User: The target is an HTH arsR-type domain-containing protein from bacteria.

Target sequence: MDALAIFKALSNPTRLQIMEWLKYPSRFFDENSYTQQGLGFGVGICVGDIQRRSGLAQSVISAYLQAMKEAGLLESERIGKGTYYRRNEAVIDEFRKFISDDL

Starting nanobody, numbered sequentially: QVQLQESGGGLVQAGGSLRLSCVASGRSSKDDQMVWFRQAPGKERKFVAAINDDKTNYAESVKGRFTISRDNAKNTVHLQMNSLKPEDTAVYYCHSYDKETRSRYWGKGTQVTVSS

The two are predicted to dock like this:
């Protein structure tokens, strides 16, 4: 866990919003197309849905998601033609403990 | 609170078969999706197979060799792995997302080792 990288990745309002959306995907996204493919929110949320909800350009969202993944906050998966992102709960739990114990 | 427990891993020669099981406890009576992931040493976790409402999806690398299924009680999911290859060697994790609690659950994993 690289705490400075995590702080840097979260120092943006949209990247903070993405963390919330991925924590509670049922509140923000429609699962129907995922279940029709035999998937669900367990694999994560596809980049297209994240981009559409953000209202930002695809290149901006792709760069944000990559930065958050490089910081260790997210995992990604290519399934079929889609790319899906989900929270890395182990890293987030380590970061929570870091805040509690050292800050 | 959901708890997931994998079993059925082991050492097997290339071309062999294994059947993994994932038992979920503490879930509501509603079935949510169950997903198998695997992680080789030093690599990211990778999607293997998913089952949701009797629909299935498979990673390309395992299509035709692996079959995911759900038990009649719907608290147990199986991964039948046939024609195993050394590149299938990994720790296999089951995973679920519970929409009611909005929580993600991971098992502790079961090791599968395929020797050449």
């Amino acid at each position: 866990m690289d705490a400075l990288a995590i702080f840097k990745a979260l120092s943006n309002p949209t990247r903070l919003q993405i963390m919330e959306w991925l924590k509670y995907p049922s509140r923000f996204f429609d699962e129907n197309s995922y279940t029709q493919q035999g998937l669900g929110f367990g694999v994560g949320i596809c980049v297209g849905d994240i981009q559409r909800r953000s209202g930002l350009a695809q290149s901006v969202i792709s760069a944000y998601l990559q930065a958050m993944k490089e910081a260790g906050l997210l995992e990604s998966e290519r399934i079929g033609k889609g790319t899906y992102y989900r929270r890395n709960e182990a890293v987030i739990d380590e970061f929570r403990k870091f805040i509690s114990d050292d800050l | 609170q959901v708890q997931l427990q994998e079993s059925g891993g082991g050492l097997v020669q290339a071309g062999g078969s294994l059947r993994l099981s994932c038992v979920a406890s503490g879930r509501s009576s509603k079935d949510d999706q169950m997903v198998w992931f695997r992680q080789a040493p030093g690599k990211e976790r990778k999607f293997v197979a998913a089952i949701n409402d009797d629909k299935t999806n498979y990673a390309e690398s395992v299509k035709g060799r692996f079959t995911i299924s759900r038990d009649n009680a719907k608290n147990t999911v199986h991964l039948q792995m046939n024609s195993l290859k050394p590149e299938d060697t990994a720790v296999y994790y089951c995973h679920s997302y519970d929409k009611e609690t909005r929580s993600r659950y991971w098992g502790k994993g079961t090791q599968v080792t395929v020797s050449s």

Expert: All structures and changes in binding described here are computed, not measured.

User: Is K99E predicted to be better, worse or a tie?

Expert: A predicted tie, so the starting design remains the running best. K99 in CDR3 forms a salt bridge with the target's E31, whereas glutamate only grazes the target's S26. That bridge appears dispensable.

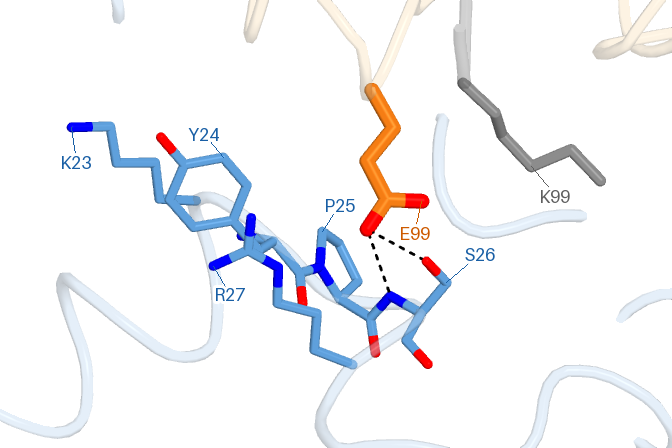
K99E near target residues K23 to R27, with the old side chain gray, the new one orange and the target blue. Throughout, dashed lines are the polar contacts of just the one model drawn; some don't hold up in repeat predictions, and the text doesn't count them.

User: Does K55Q+N57W+Y97M tend to improve or spoil binding?

Expert: It is predicted to spoil it badly. In CDR2, K55 rests against the target's Q36, while N57 hydrogen-bonds to the target's Q37 backbone and touches L39. Y97 in CDR3 lies against the target's P25 and F41 and bonds to S26. The variant cannot be placed reliably, so the responsible replacement is unclear.

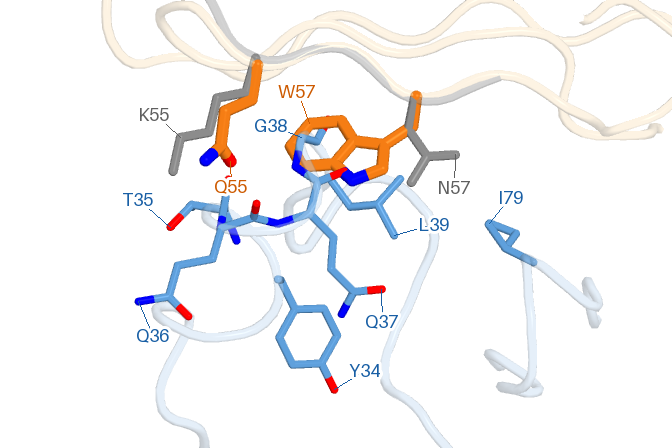
N57W and K55Q, overlaid on the earlier pose, near target Q36, Q37 and L39.

User: Would Q33S+N52F+H95S strengthen the grip?

Expert: No, predicted binding stays roughly where it was. In CDR1, serine 33 keeps glutamine's hydrogen bond to the target's G42 backbone and adds L39. F52 in CDR2 covers the target's T35 and G38, as asparagine does, plus G40. Serine 95 in CDR3 gives up histidine's hold on the target's G42. Gains and losses may cancel.

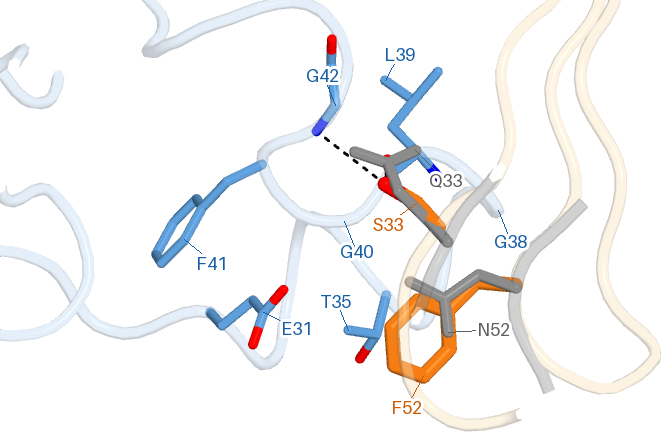
N52F and Q33S beside target T35 and G38 to G42.

User: Better, worse or tie for N57S+H95L+R104W?

Expert: Far worse in the prediction, with no trustworthy pose. The original side chains all hydrogen-bond to target backbone: N57 at Q37, H95 at G42, and CDR3's R104 at F41 and G42. Leucine cannot make such bonds and tryptophan may crowd the site, but neither is tested alone.

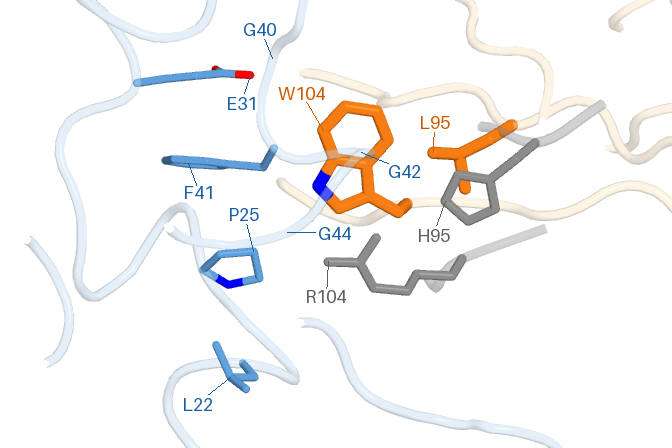
R104W and H95L near target L22, F41 and G42.

User: Does N52A+D53V+K99S help or hurt?

Expert: It is predicted to help, and becomes the running best. Alanine 52 loses asparagine's bond to the target's L39 backbone but nestles against T35, G38 and L39, and binder A50 now reaches L39 too. Position 53 in CDR2 has no steady contact before or after. S99 trades the salt bridge for a hydrogen bond to the target's E31 and bonds to S26 through its backbone. Binder R104 shifts to the target's L22 backbone. No single replacement can take the credit.

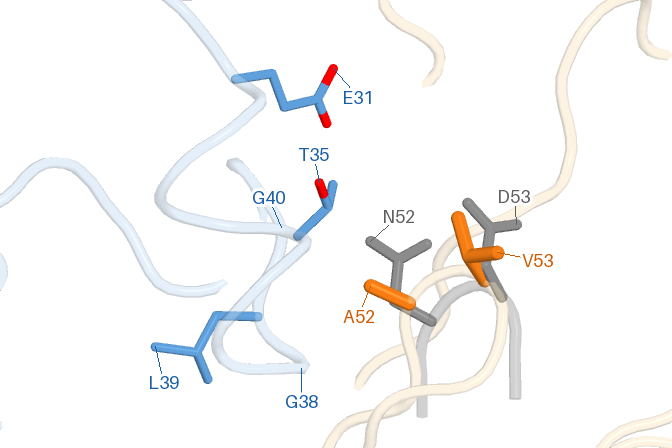
N52A and D53V near target T35, G38 and L39.

User: Would Q33K+T56R+H95Y tighten binding?

Expert: No, the modelled grip is much weaker, and no reliable pose emerges. In the running best, Q33 and H95 sit against the target's G40 and G42, while T56 in CDR2 skims Q37 and G38. Longer or bulkier side chains might fit this glycine-rich stretch poorly.

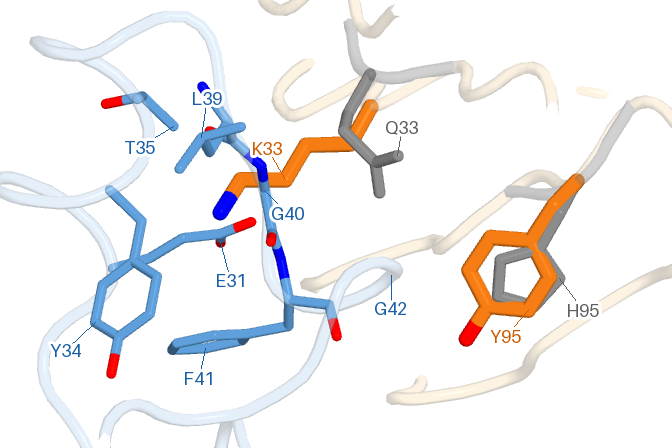
Q33K and H95Y, overlaid on the earlier pose, near target E31, G40 and G42.

User: How would you tag I51Y+T56L+Y97V?

Expert: Worse, as predicted against the running best. CDR2 positions 51 and 56 stay marginal to the interface. Valine 97 loses tyrosine's packing against the target's P25, S26 and F41, along with the hydrogen bond to S26, which makes it the likeliest cause.

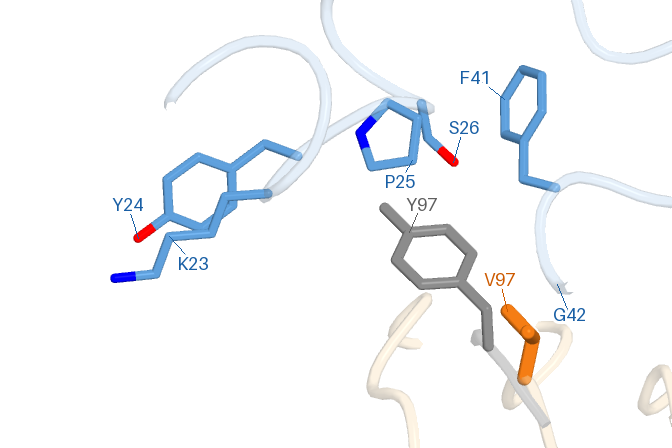
Y97V near target P25, S26 and F41.

User: Does K55D improve binding or spoil it?

Expert: It is expected to spoil it. Aspartate touches the target's Q36 just as lysine does, and binder S99 loses its backbone bond to the target's S26. The charge reversal may matter, but the contacts give no clear explanation.

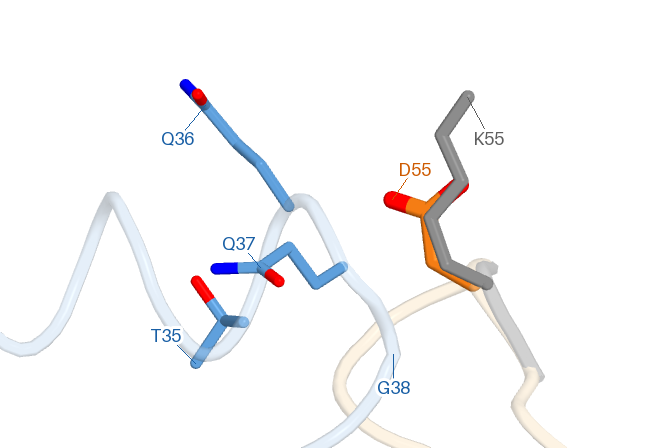
K55D beside target T35 to G38.

User: Would Q33V+K55S+S99K strengthen the hold?

Expert: No, the computed hold weakens. V33 keeps glutamine's contact with the target's G40 and adds L39. S55 leaves the target's Q36 to bond with the T35 and G38 backbone, and K99 restores the salt bridge to the target's E31. Binder A50 loses the target's L39. These mixed changes identify no culprit.

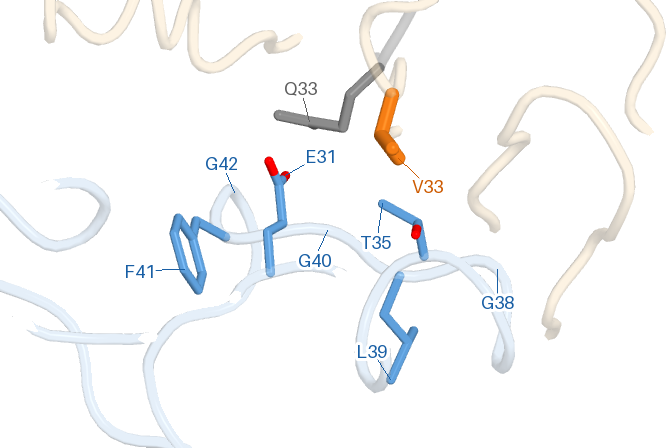
Q33V near target E31, L39 and G40.

User: Better, worse or tie for R104M?

Expert: The prediction is a tie, so arginine stays. Methionine drops the hydrogen bond to the target's L22 backbone and leans on G42 instead, while binder S99 loses its bonds to the target's S26 and E31. Position 104 apparently needs no positive charge.

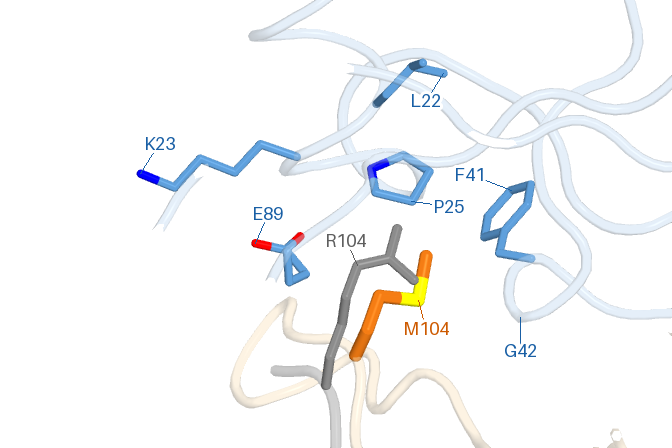
R104M near target L22 and G42.

User: Which way does N57L+H95Y+S99W move binding?

Expert: Sharply downward in the model. L57 touches the target's L39 and I79 but cannot make asparagine's bond to the Q37 backbone. Y95 stays on the target's G42, whereas W99 abandons the target's S26 and E31. Binder F47 and A50 lose the target's L39, and Y97 loses its hydrogen bond, suggesting a broadly disturbed fit.

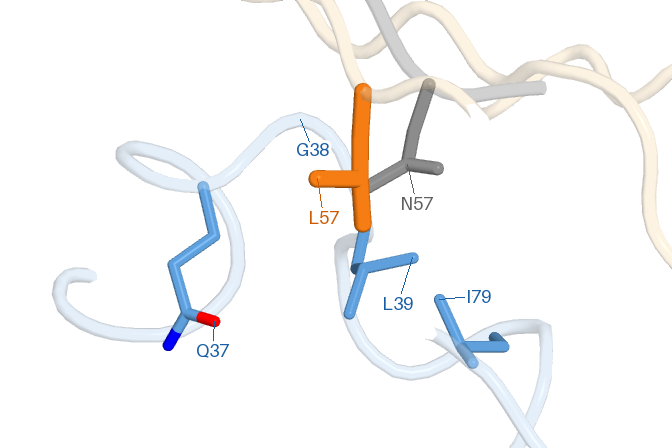
N57L near target Q37, L39 and I79.

User: Would R102E strengthen the grip?

Expert: Yes, predicted binding strengthens, and this becomes the running best. R102 in CDR3 lies against the target's Y24 and R27, putting like charges close together. Glutamate keeps that packing and forms a salt bridge with R27. Turning repulsion into attraction probably explains the gain.

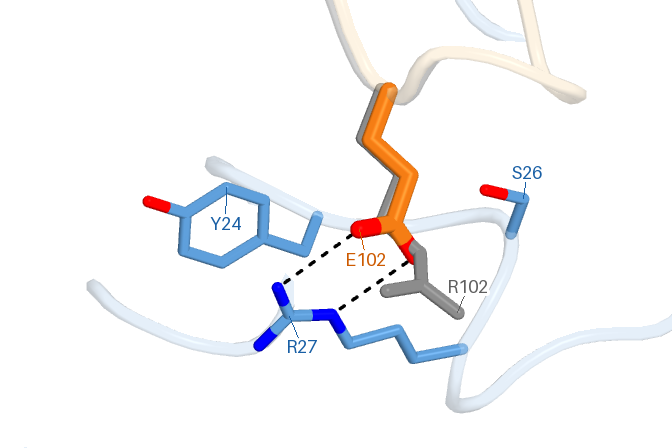
R102E beside target Y24, S26 and R27.

User: Which tag fits T56S?

Expert: A computed tie, so threonine stays. Either side chain merely brushes the target's Q37 and G38, so the lost methyl group probably has little to do there.

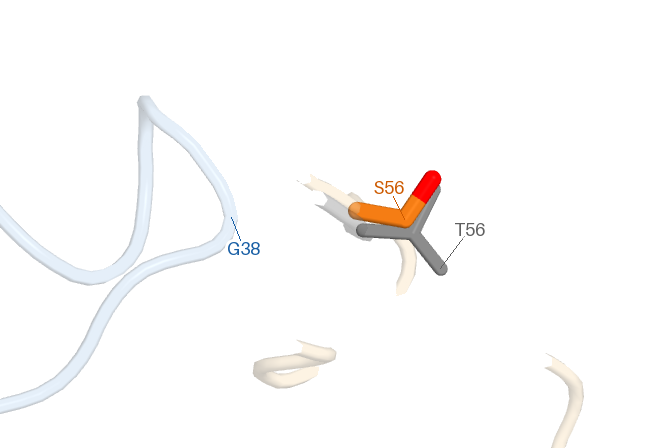
T56S near target G38.

User: Does T56K+Y97K+S99T tend to help or harm binding?

Expert: It is predicted to harm it. Position 56 remains peripheral. K97 still reaches the target's P25 and F41 but lacks tyrosine's bond to S26, and T99 loses serine's bonds to the target's S26 and E31. Binder E102 also loses its salt bridge with the target's R27, so a disturbed CDR3 is a plausible cause.

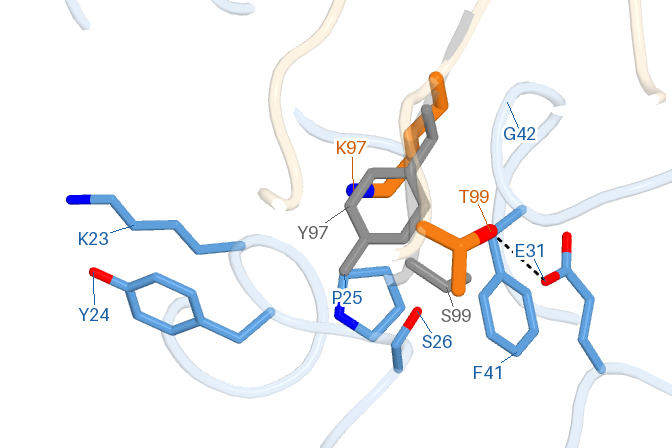
Y97K and S99T near target P25, S26, E31 and F41.

User: Would R104H make the binder hold tighter?

Expert: No, expected binding is about the same, and arginine stays. Histidine keeps the bond to the target's L22 backbone and adds contacts with K23 and P25, while binder S99 loses its hydrogen bonds. Again, position 104 looks tolerant.

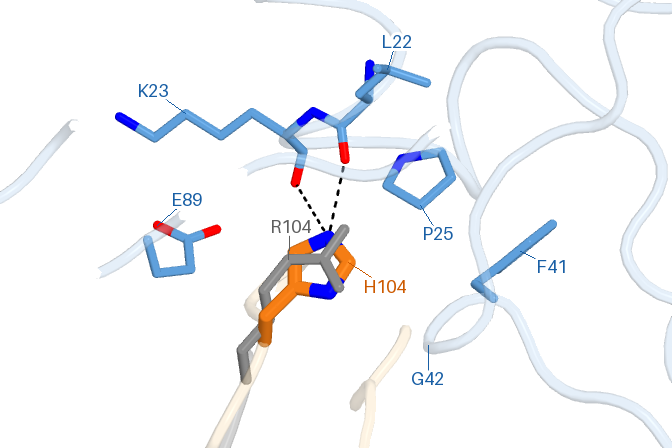
R104H beside target L22, K23 and P25.

User: Better, worse or tie for A50T+T56H+N57I?

Expert: Predicted worse. T50 in CDR2 touches the target's L39 as alanine does, and H56 has no steady contact. I57 keeps asparagine's packing on the target's G38 and L39 but loses the Q37 backbone bond, while binder F47 slips off L39. Either loss could contribute.

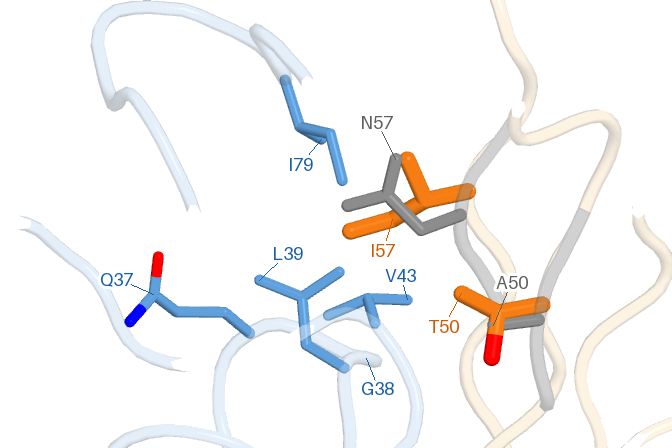
N57I and A50T near target Q37, G38 and L39.

User: Which design is best overall?

Expert: The one carrying N52A+D53V+K99S+R102E. It is predicted to bind far better than the start, with a confidently modelled interface.

Final sequence: QVQLQESGGGLVQAGGSLRLSCVASGRSSKDDQMVWFRQAPGKERKFVAAIAVDKTNYAESVKGRFTISRDNAKNTVHLQMNSLKPEDTAVYYCHSYDSETESRYWGKGTQVTVSS

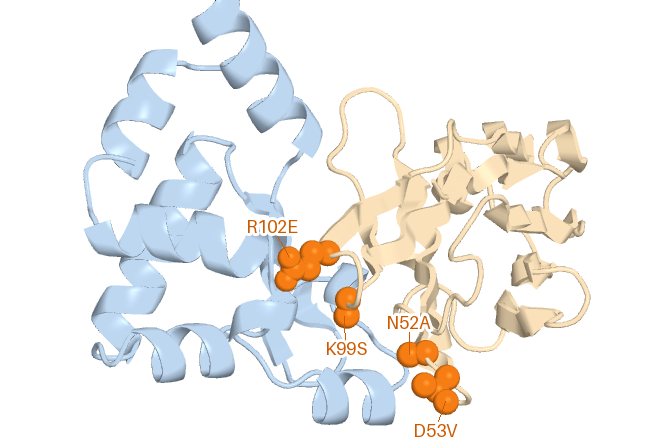
The whole final complex, with the target pale blue, the binder pale orange and the changed side chains as orange spheres.

User: What does this target want from a binder?

Expert: The predictions favor an acidic side chain at binder position 102, facing the target's R27. That is the one gain traced to a single replacement.

They also favor keeping Y97, whose ring and hydroxyl suit the target's P25, F41 and S26, and N57, whose amide bonds to the target's Q37 backbone. Every variant replacing either fares worse, though always alongside other replacements.

The target's stretch from T35 to V43 is met by binder Q33, V35, A50, A52 and H95. In the framework, F47 covers the target's L39, V43 and I79, and F37 meets R86. Alanine 52, valine 53 and serine 99 are favored as a set, while position 104 and the T56S swap appear flexible.

The predictions argue against arginine at 102, aspartate at 55 and, less certainly, combinations placing leucine or tyrosine at 95, against the target's G42.